The target was protein TolR from Enterobacteriaceae.

Target sequence: MEVDLPDATESQAVSSNDNPPVIVEVSGIGQYTVVVEKDRLERLPPEQVVAEVSSRFKANPKTVFLIGGAKDVPYDEIIKALNLLHSAGVKSVGLMTQPI

Starting minibinder: SSAYNRNPFVKGLLAHIIKKAKKKLKKVKKKNAKMIKDLIKISKKVKKSIEENGEIEISKKDKKLLKKILKEYEGDEDVKLMRRYVRVLVIYSQ

The predicted pose of the binder on its target:
Amino acid sequence: MEVDLPDATESQAVSSNDNPPVIVEVSGIGQYTVVVEKDRLERLPPEQVVAEVSSRFKANPKTVFLIGGAKDVPYDEIIKALNLLHSAGVKSVGLMTQPI
Amino acid sequence: SSAYNRNPFVKGLLAHIIKKAKKKLKKVKKKNAKMIKDLIKISKKVKKSIEENGEIEISKKDKKLLKKILKEYEGDEDVKLMRRYVRVLVIYSQ
Repeated sequence: MEVDLPDATESQAVSSNDNPPVIVEVSGIGQYTVVVEKDRLERLPPEQVVAEVSSRFKANPKTVFLIGGAKDVPYDEIIKALNLLHSAGVKSVGLMTQPI
Repeated sequence: SSAYNRNPFVKGLLAHIIKKAKKKLKKVKKKNAKMIKDLIKISKKVKKSIEENGEIEISKKDKKLLKKILKEYEGDEDVKLMRRYVRVLVIYSQ
């Protein structure tokens, strides 16, 4: 039942205590949760997601960023999230591809 | 974690993009029709590459065209959603 990760993005991902992946969960219209290991920043508006993602990317450009979504999230909301992370400076974004 | 292949989800995204782009093409301003036709063509090629080769494949020529479209249509409200779709293909071209 866990989400799948893109192979191309995953081949460069190294999961460690020092640089865990940053997961952006799309939970509804314009609502996001940023997840790093056990830590969750819930119900963030888009501008706060950009700030968090940009800060982590600047701190470590090798950070792996992933997008996930609840099972009922429309494709256009996932597409917005992809665009949002790209606008924050992240060029390569993986997708978690199955509903949670 | 699961070793699930991401291709079914990306195929779903591409099918959605193609469907929405075909609908927009029917009512888009004439000056914007070309970029939507290009979006549809490239999206279909990528979907076919997944179906046939198991991989997302975007040629250097198509990648250059997608980036040119984003620059040329920057700020065009008539095709705001279509530009968002083009950016998805740019992201996957990396």

All structures and binding effects here were predicted rather than measured, and experiments might show something different.

Introduced into the starting design, Ile91His produced a large loss in predicted binding. Ile91, on binder helix 4, had packed against target Leu82 and His86, and the mutant could not be placed reliably on TolR. A polar imidazole was probably a poor substitute for an aliphatic side chain beside that leucine. The starting design remained the current lead.

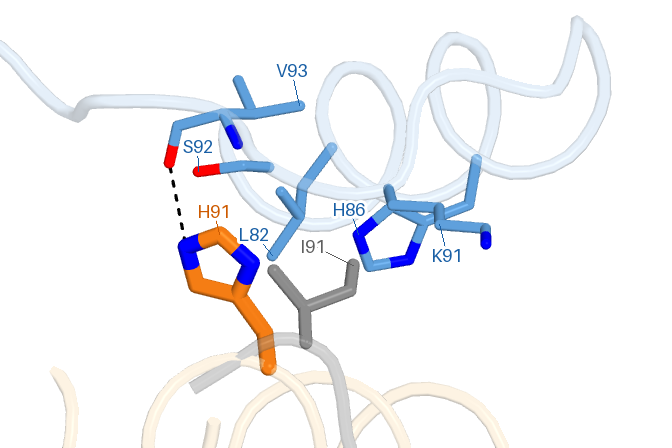
Ile91His near target Leu82 and His86, with the old side chain gray, the new one orange and target residues blue. Only one of the repeated predictions is pictured each time, with dashes for its possible hydrogen bonds; the discussion ignores those that don't recur across predictions.

The Arg6Lys and Lys20Ile mutant was classed as strongly lowering predicted affinity. Binder loop residue Arg6 had rested on target Pro6, while Lys20 on binder helix 1 had grazed target Asp76. No dependable bound structure emerged. Removing a positive charge near the aspartate may have hurt, but these modest contacts did not explain so large a drop.

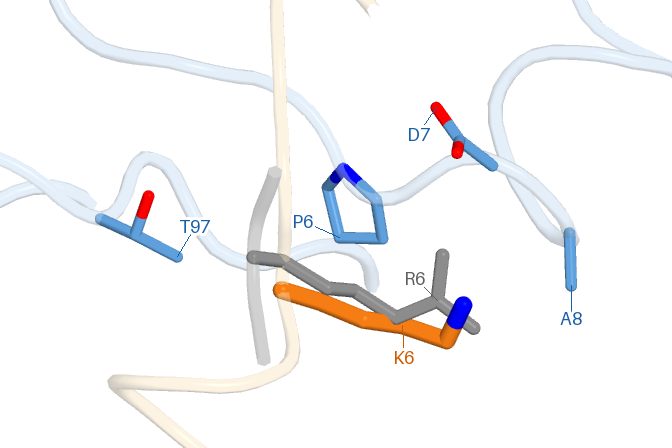
Arg6Lys laid onto the earlier pose, near target Pro6, Asp7 and Thr97.

The binder with His16Val and Val88Phe was a far weaker predicted hit than the current lead. His16 on helix 1 had lain against target Tyr75 and hydrogen-bonded to Asp76, and Val88 on helix 4 had fitted against target Ile79 and Leu82. The mutant's placement was uncertain. Valine's inability to supply that hydrogen bond, crowding by phenylalanine, or both could have been responsible.

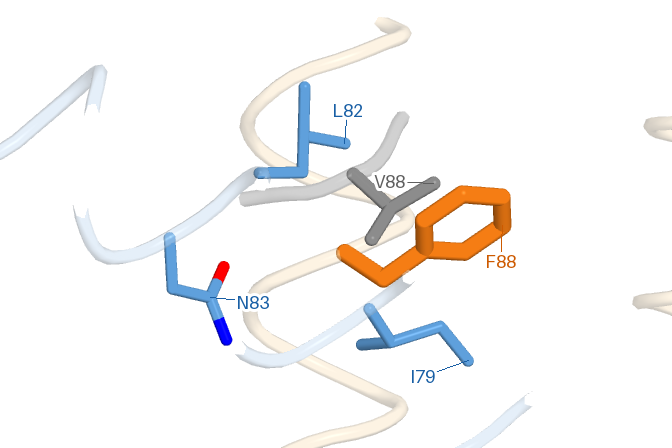
Val88Phe with target Ile79, Leu82 and Asn83.

As a result of Ser2Leu, computed affinity was essentially neither gained nor lost. Ser2, in the binder's N-terminal loop, had no lasting partner, whereas leucine reached target Pro6. That contact was perhaps too exposed to matter, and the edit was not kept.

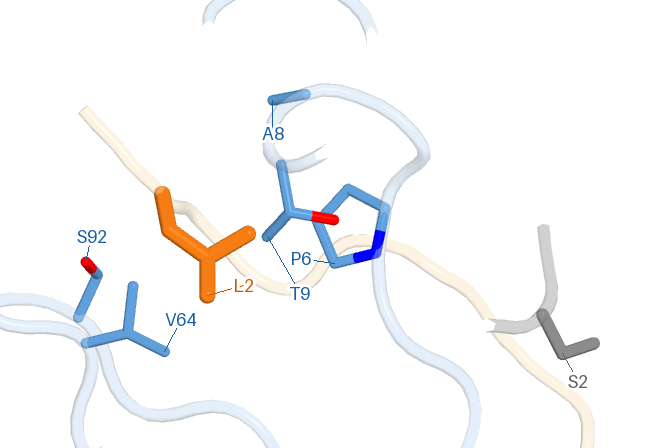
Ser2Leu near target Pro6 and Ala8, with the old binder laid onto the new pose.

In the current lead, Arg6Phe and Val88Leu produced a steep loss in modelled binding. The old residues had touched target Pro6 and the Ile79/Leu82 patch, respectively, and the mutant found no convincing binding mode. Both mutants that enlarged Val88 fared badly, suggesting limited room there, although each carried a second edit.

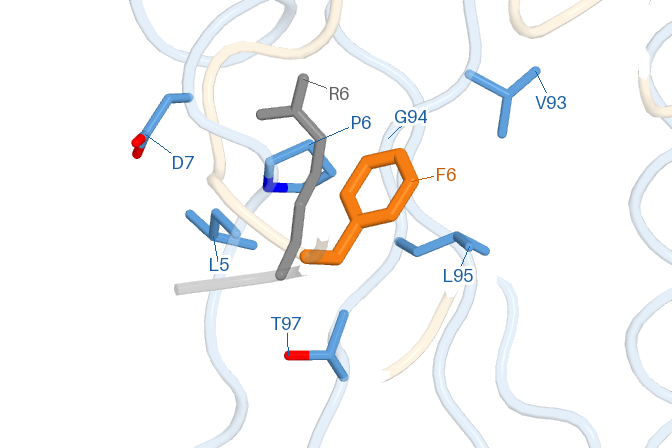
Arg6Phe laid onto the earlier pose, near target Pro6, Leu95 and Thr97.

The combination of His16Met and Ile91Tyr was predicted to be strongly affinity-lowering. Its new contacts could not be assigned. Methionine could not reproduce histidine's hydrogen bond to target Asp76, and tyrosine may have been too bulky for isoleucine's place against target Leu82 and His86.

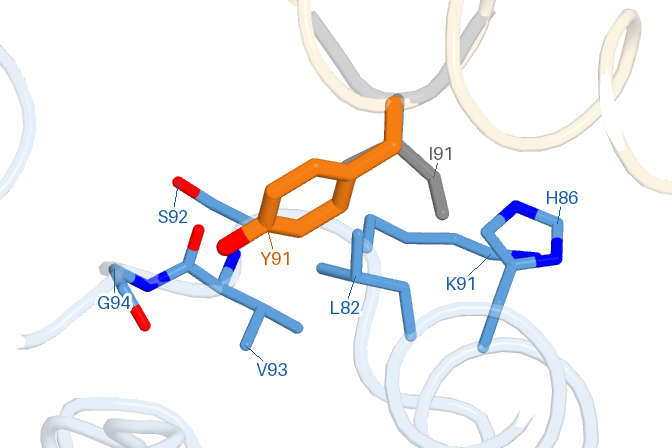
Ile91Tyr laid onto the earlier pose, near target Leu82, His86 and Val93.

With Ala3Lys and His16Phe, the binder was a weaker modelled hit than the current lead. Lys3 lost alanine's faint touch on target Asp4. Phe16 packed against target Tyr75, Asp76 and Ile79 but made no hydrogen bond. The binder shifted, and its Tyr85 stopped packing against target Asp76. Extra nonpolar contact apparently did not make up for what was lost.

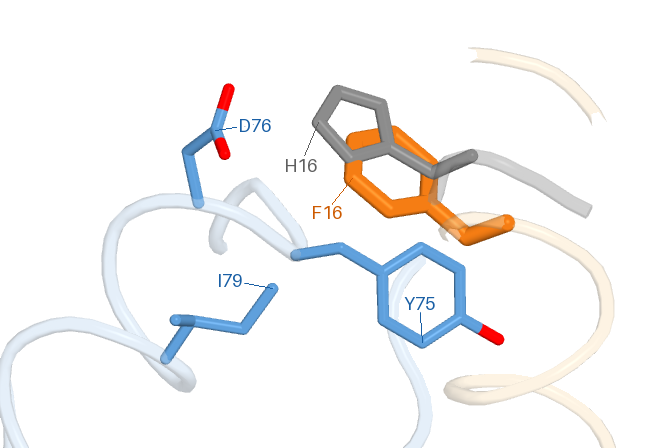
His16Phe with target Tyr75, Asp76 and Ile79.

Following Lys20Ile and Arg87Gly, much of the predicted affinity was lost. Lys20 had skimmed target Asp76, Arg87 on binder helix 4 had leaned on target Asn83 and His86, and the new complex was poorly defined. Glycine removed the arginine side chain and may have loosened the helix, though Lys20Ile could have shared the blame.

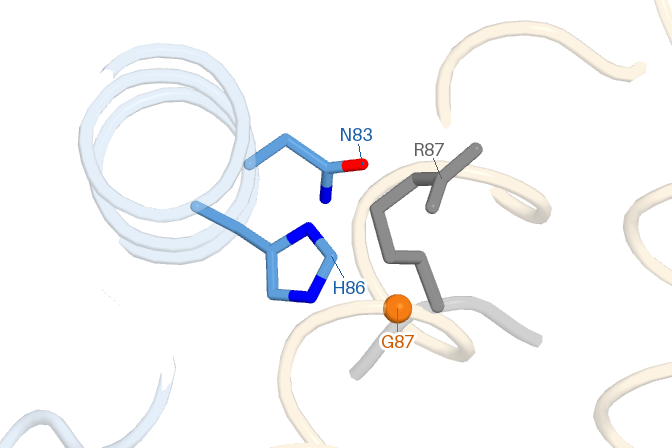
Arg87Gly laid onto the earlier pose, beside target Asn83 and His86.

Introduced together, Arg6Asp and Phe9Leu produced a gain in predicted binding. Asp6 gave up arginine's contact with target Pro6. On binder helix 1, Phe9 had touched target Tyr75, Ile78 and Leu95, whereas Leu9 touched target Val3 and Leu95. The binder repositioned, bringing its Leu13 onto target Ile78. The smaller residue at position 9 may have let the helix settle better, but neither edit was tested alone. This mutant became the current lead.

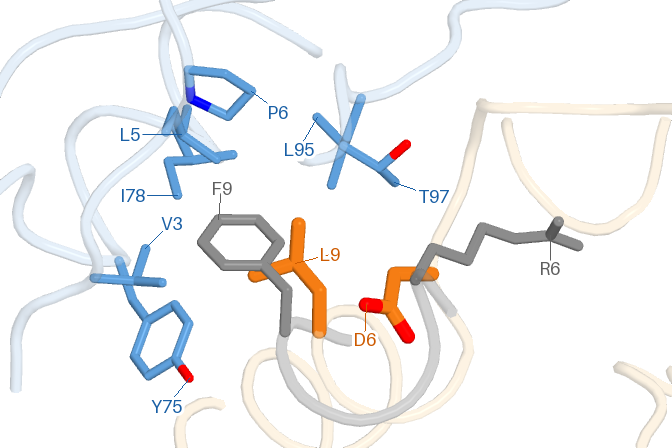
Phe9Leu and Arg6Asp with target Val3, Pro6, Tyr75, Ile78 and Leu95.

Mutant Leu13Asn was classed as sharply lowering computed affinity. Leu13 had nestled among target Tyr75, Ile78 and Ile79, and without it no reliable complex was obtained. Asparagine, similar in size but polar, probably paid a price for burying its amide in this hydrophobic patch.

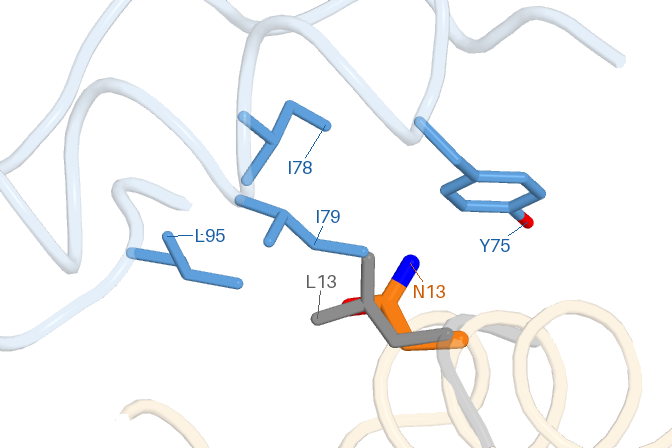
Leu13Asn laid onto the earlier pose, among target Tyr75, Ile78 and Ile79.

The binder carrying Tyr4Phe and Leu9Met was predicted to be a hit comparable to the current lead. Loop residue 4 kept its contact with target Leu66 and traded Val14 and Val64 for Gly94. Met9 retained target Leu95 but lost Val3. These conservative swaps seemed to preserve enough nonpolar packing, and neither was carried forward.

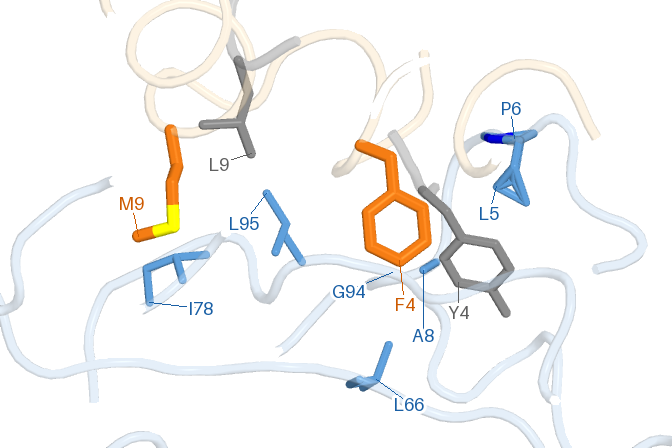
Tyr4Phe and Leu9Met with target Leu66, Gly94 and Leu95.

As a result of Tyr4Lys and Lys20Arg, modelled affinity stayed about level. The binder moved, Lys4 abandoned tyrosine's contacts with target Val14, Val64 and Leu66, and Arg20 turned a marginal contact with target Asp76 into a salt bridge. The two effects may have cancelled, and the current lead was unchanged.

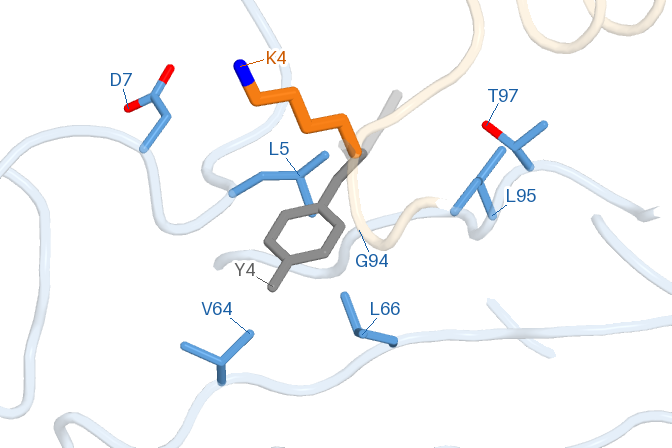
Tyr4Lys with target Val64, Leu66 and Leu95.

Added to the current lead, Asp6Met and Ile91His produced a large loss in expected binding. Asp6 had no stable target contact to lose, while Ile91 had covered target Leu82 and His86. The mutant had no trustworthy bound position. Ile91His was the likelier cause, having done similar damage alone.

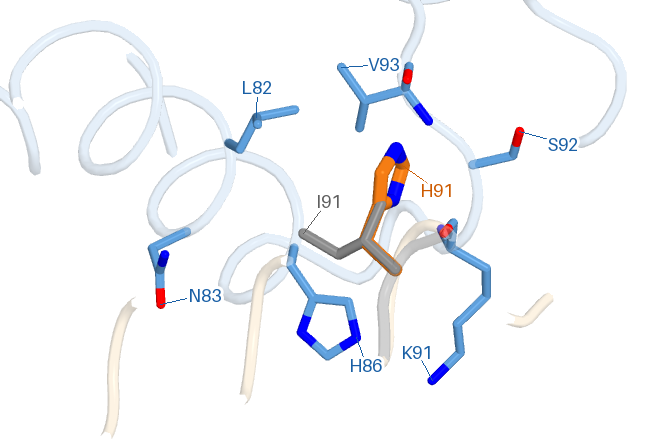
Ile91His laid onto the earlier pose, near target Leu82, Asn83 and His86.

The Arg84Gln mutant that also carried Ala3Phe was predicted to be affinity-preserving. Phe3 reached target Thr97, where alanine had no steady partner. Gln84 on binder helix 4 kept arginine's packing and backbone hydrogen bond with target Asn83 but lost Ile79 and Lys80. Binder Lys20 also formed a salt bridge with target Asp76. Gains and losses appeared to balance, and the edits were not retained.

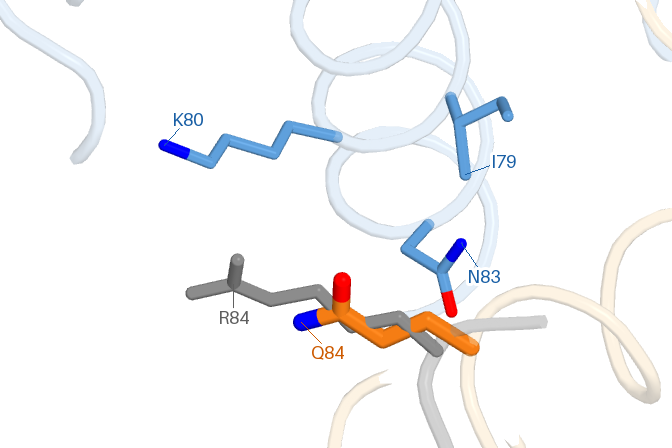
Arg84Gln with target Ile79, Lys80 and Asn83.

Pairing Arg84Gln with Arg87Phe gave a weaker predicted hit than the current lead. Gln84 again held only target Asn83. Phe87 still lay against target Asn83 and His86 but lacked arginine's hydrogen bond to Asn83, and a shift brought binder Tyr92 onto target Leu95. Since Arg84Gln had been tolerated alongside Ala3Phe, the missing hydrogen bond was a plausible cause.

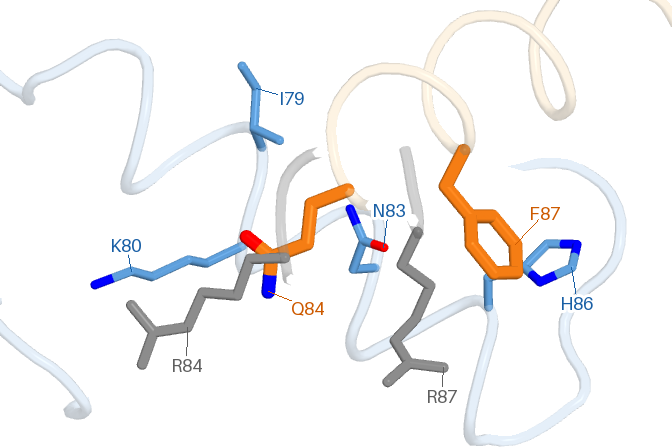
Arg84Gln and Arg87Phe with target Ile79, Lys80, Asn83 and His86.

After Leu13Asn and Lys20Tyr, computed affinity fell steeply. The binder could not be positioned with confidence. Tyrosine removed the positive charge near target Asp76, but losing leucine's packing against target Tyr75, Ile78 and Ile79 probably sufficed, as in the single mutant.

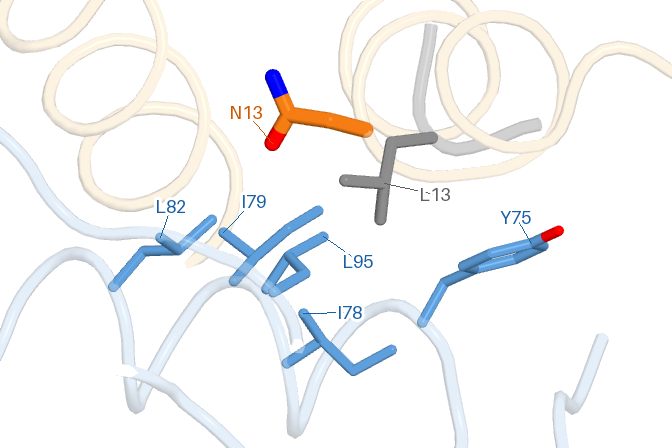
Leu13Asn laid onto the earlier pose, near target Tyr75, Ile78, Ile79 and Leu82.

Introduced into the current lead, Leu81Glu and Tyr92Phe produced a gain in modelled binding. Local contacts on binder helix 4 did not explain it: Glu81 put a like charge near target Asp76, which leucine had only brushed, and Phe92 lost tyrosine's slight contacts with target Leu82 and Leu95. However, the binder shifted so that its Tyr4 packed against target Val93 and Leu95 and hydrogen-bonded to the Val93 backbone, suggesting an indirect benefit. Both edits were carried forward.

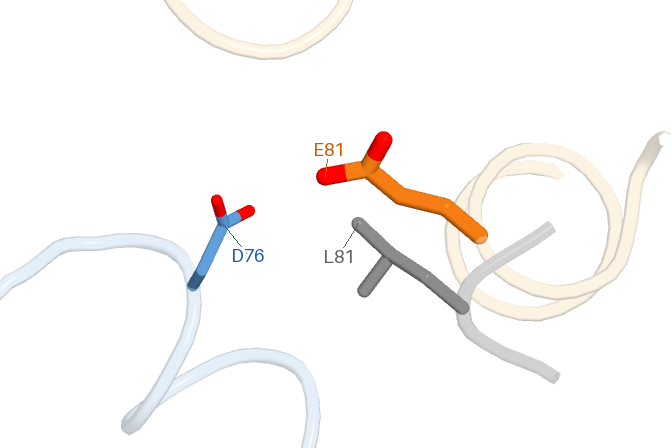
Leu81Glu beside target Asp76.

Mutant Asn5Tyr was predicted to be affinity-enhancing and became the current lead. Asn5 had made no persistent contact, whereas Tyr5 packed against target Leu95 and hydrogen-bonded to the Val93 backbone. In the shifted complex, binder Tyr4 released target Val93, and binder Arg84 no longer sat close to the like-charged target Lys80. Binder Tyr4 and Asp6 both formed backbone-to-backbone hydrogen bonds with target Leu95, and Asp6 also hydrogen-bonded to target Thr97. The new tyrosine seemed to anchor the loop where it could pair with the target strand.

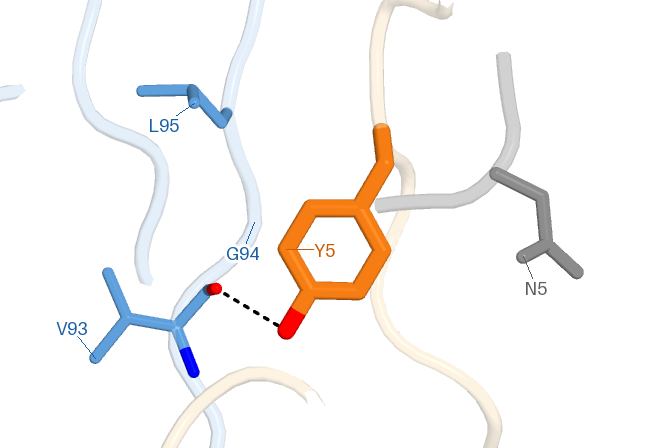
Asn5Tyr with target Val93, Gly94 and Leu95, the old binder laid onto the new pose.

This mutant was the best design overall, with far better predicted binding than the start. It carried Asn5Tyr, Arg6Asp, Phe9Leu, Leu81Glu and Tyr92Phe.

Final sequence: SSAYYDNPLVKGLLAHIIKKAKKKLKKVKKKNAKMIKDLIKISKKVKKSIEENGEIEISKKDKKLLKKILKEYEGDEDVKEMRRYVRVLVIFSQ

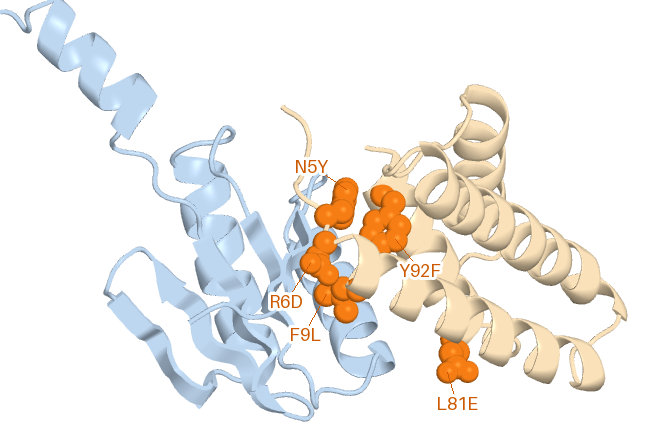
The whole final complex, with the target pale blue, the binder pale orange and side chains that differ from the start as orange spheres.

The predictions favored a binder that covered TolR's helix from Tyr75 to His86 with a hydrophobic center and a polar rim. At the center, binder Leu13, Ile17, Val88 and Ile91 supplied aliphatic side chains for target Tyr75, Ile78, Ile79 and Leu82. At the rim, binder His16, Tyr85 and Lys20 offered hydrogen bonds and a positive charge to target Asp76, while binder Arg84 and Arg87 engaged target Asn83. The models also favored pairing binder residues 4 to 6 with the target strand around Leu95, helped by tyrosine at position 5, with leucine or methionine acceptable at position 9. The clearest things to avoid were polar replacements for binder Leu13 and Ile91. On the less certain evidence of paired edits, the predictions also disfavored enlarging Val88 or removing the hydrogen-bonding side chains at binder positions 16 and 87.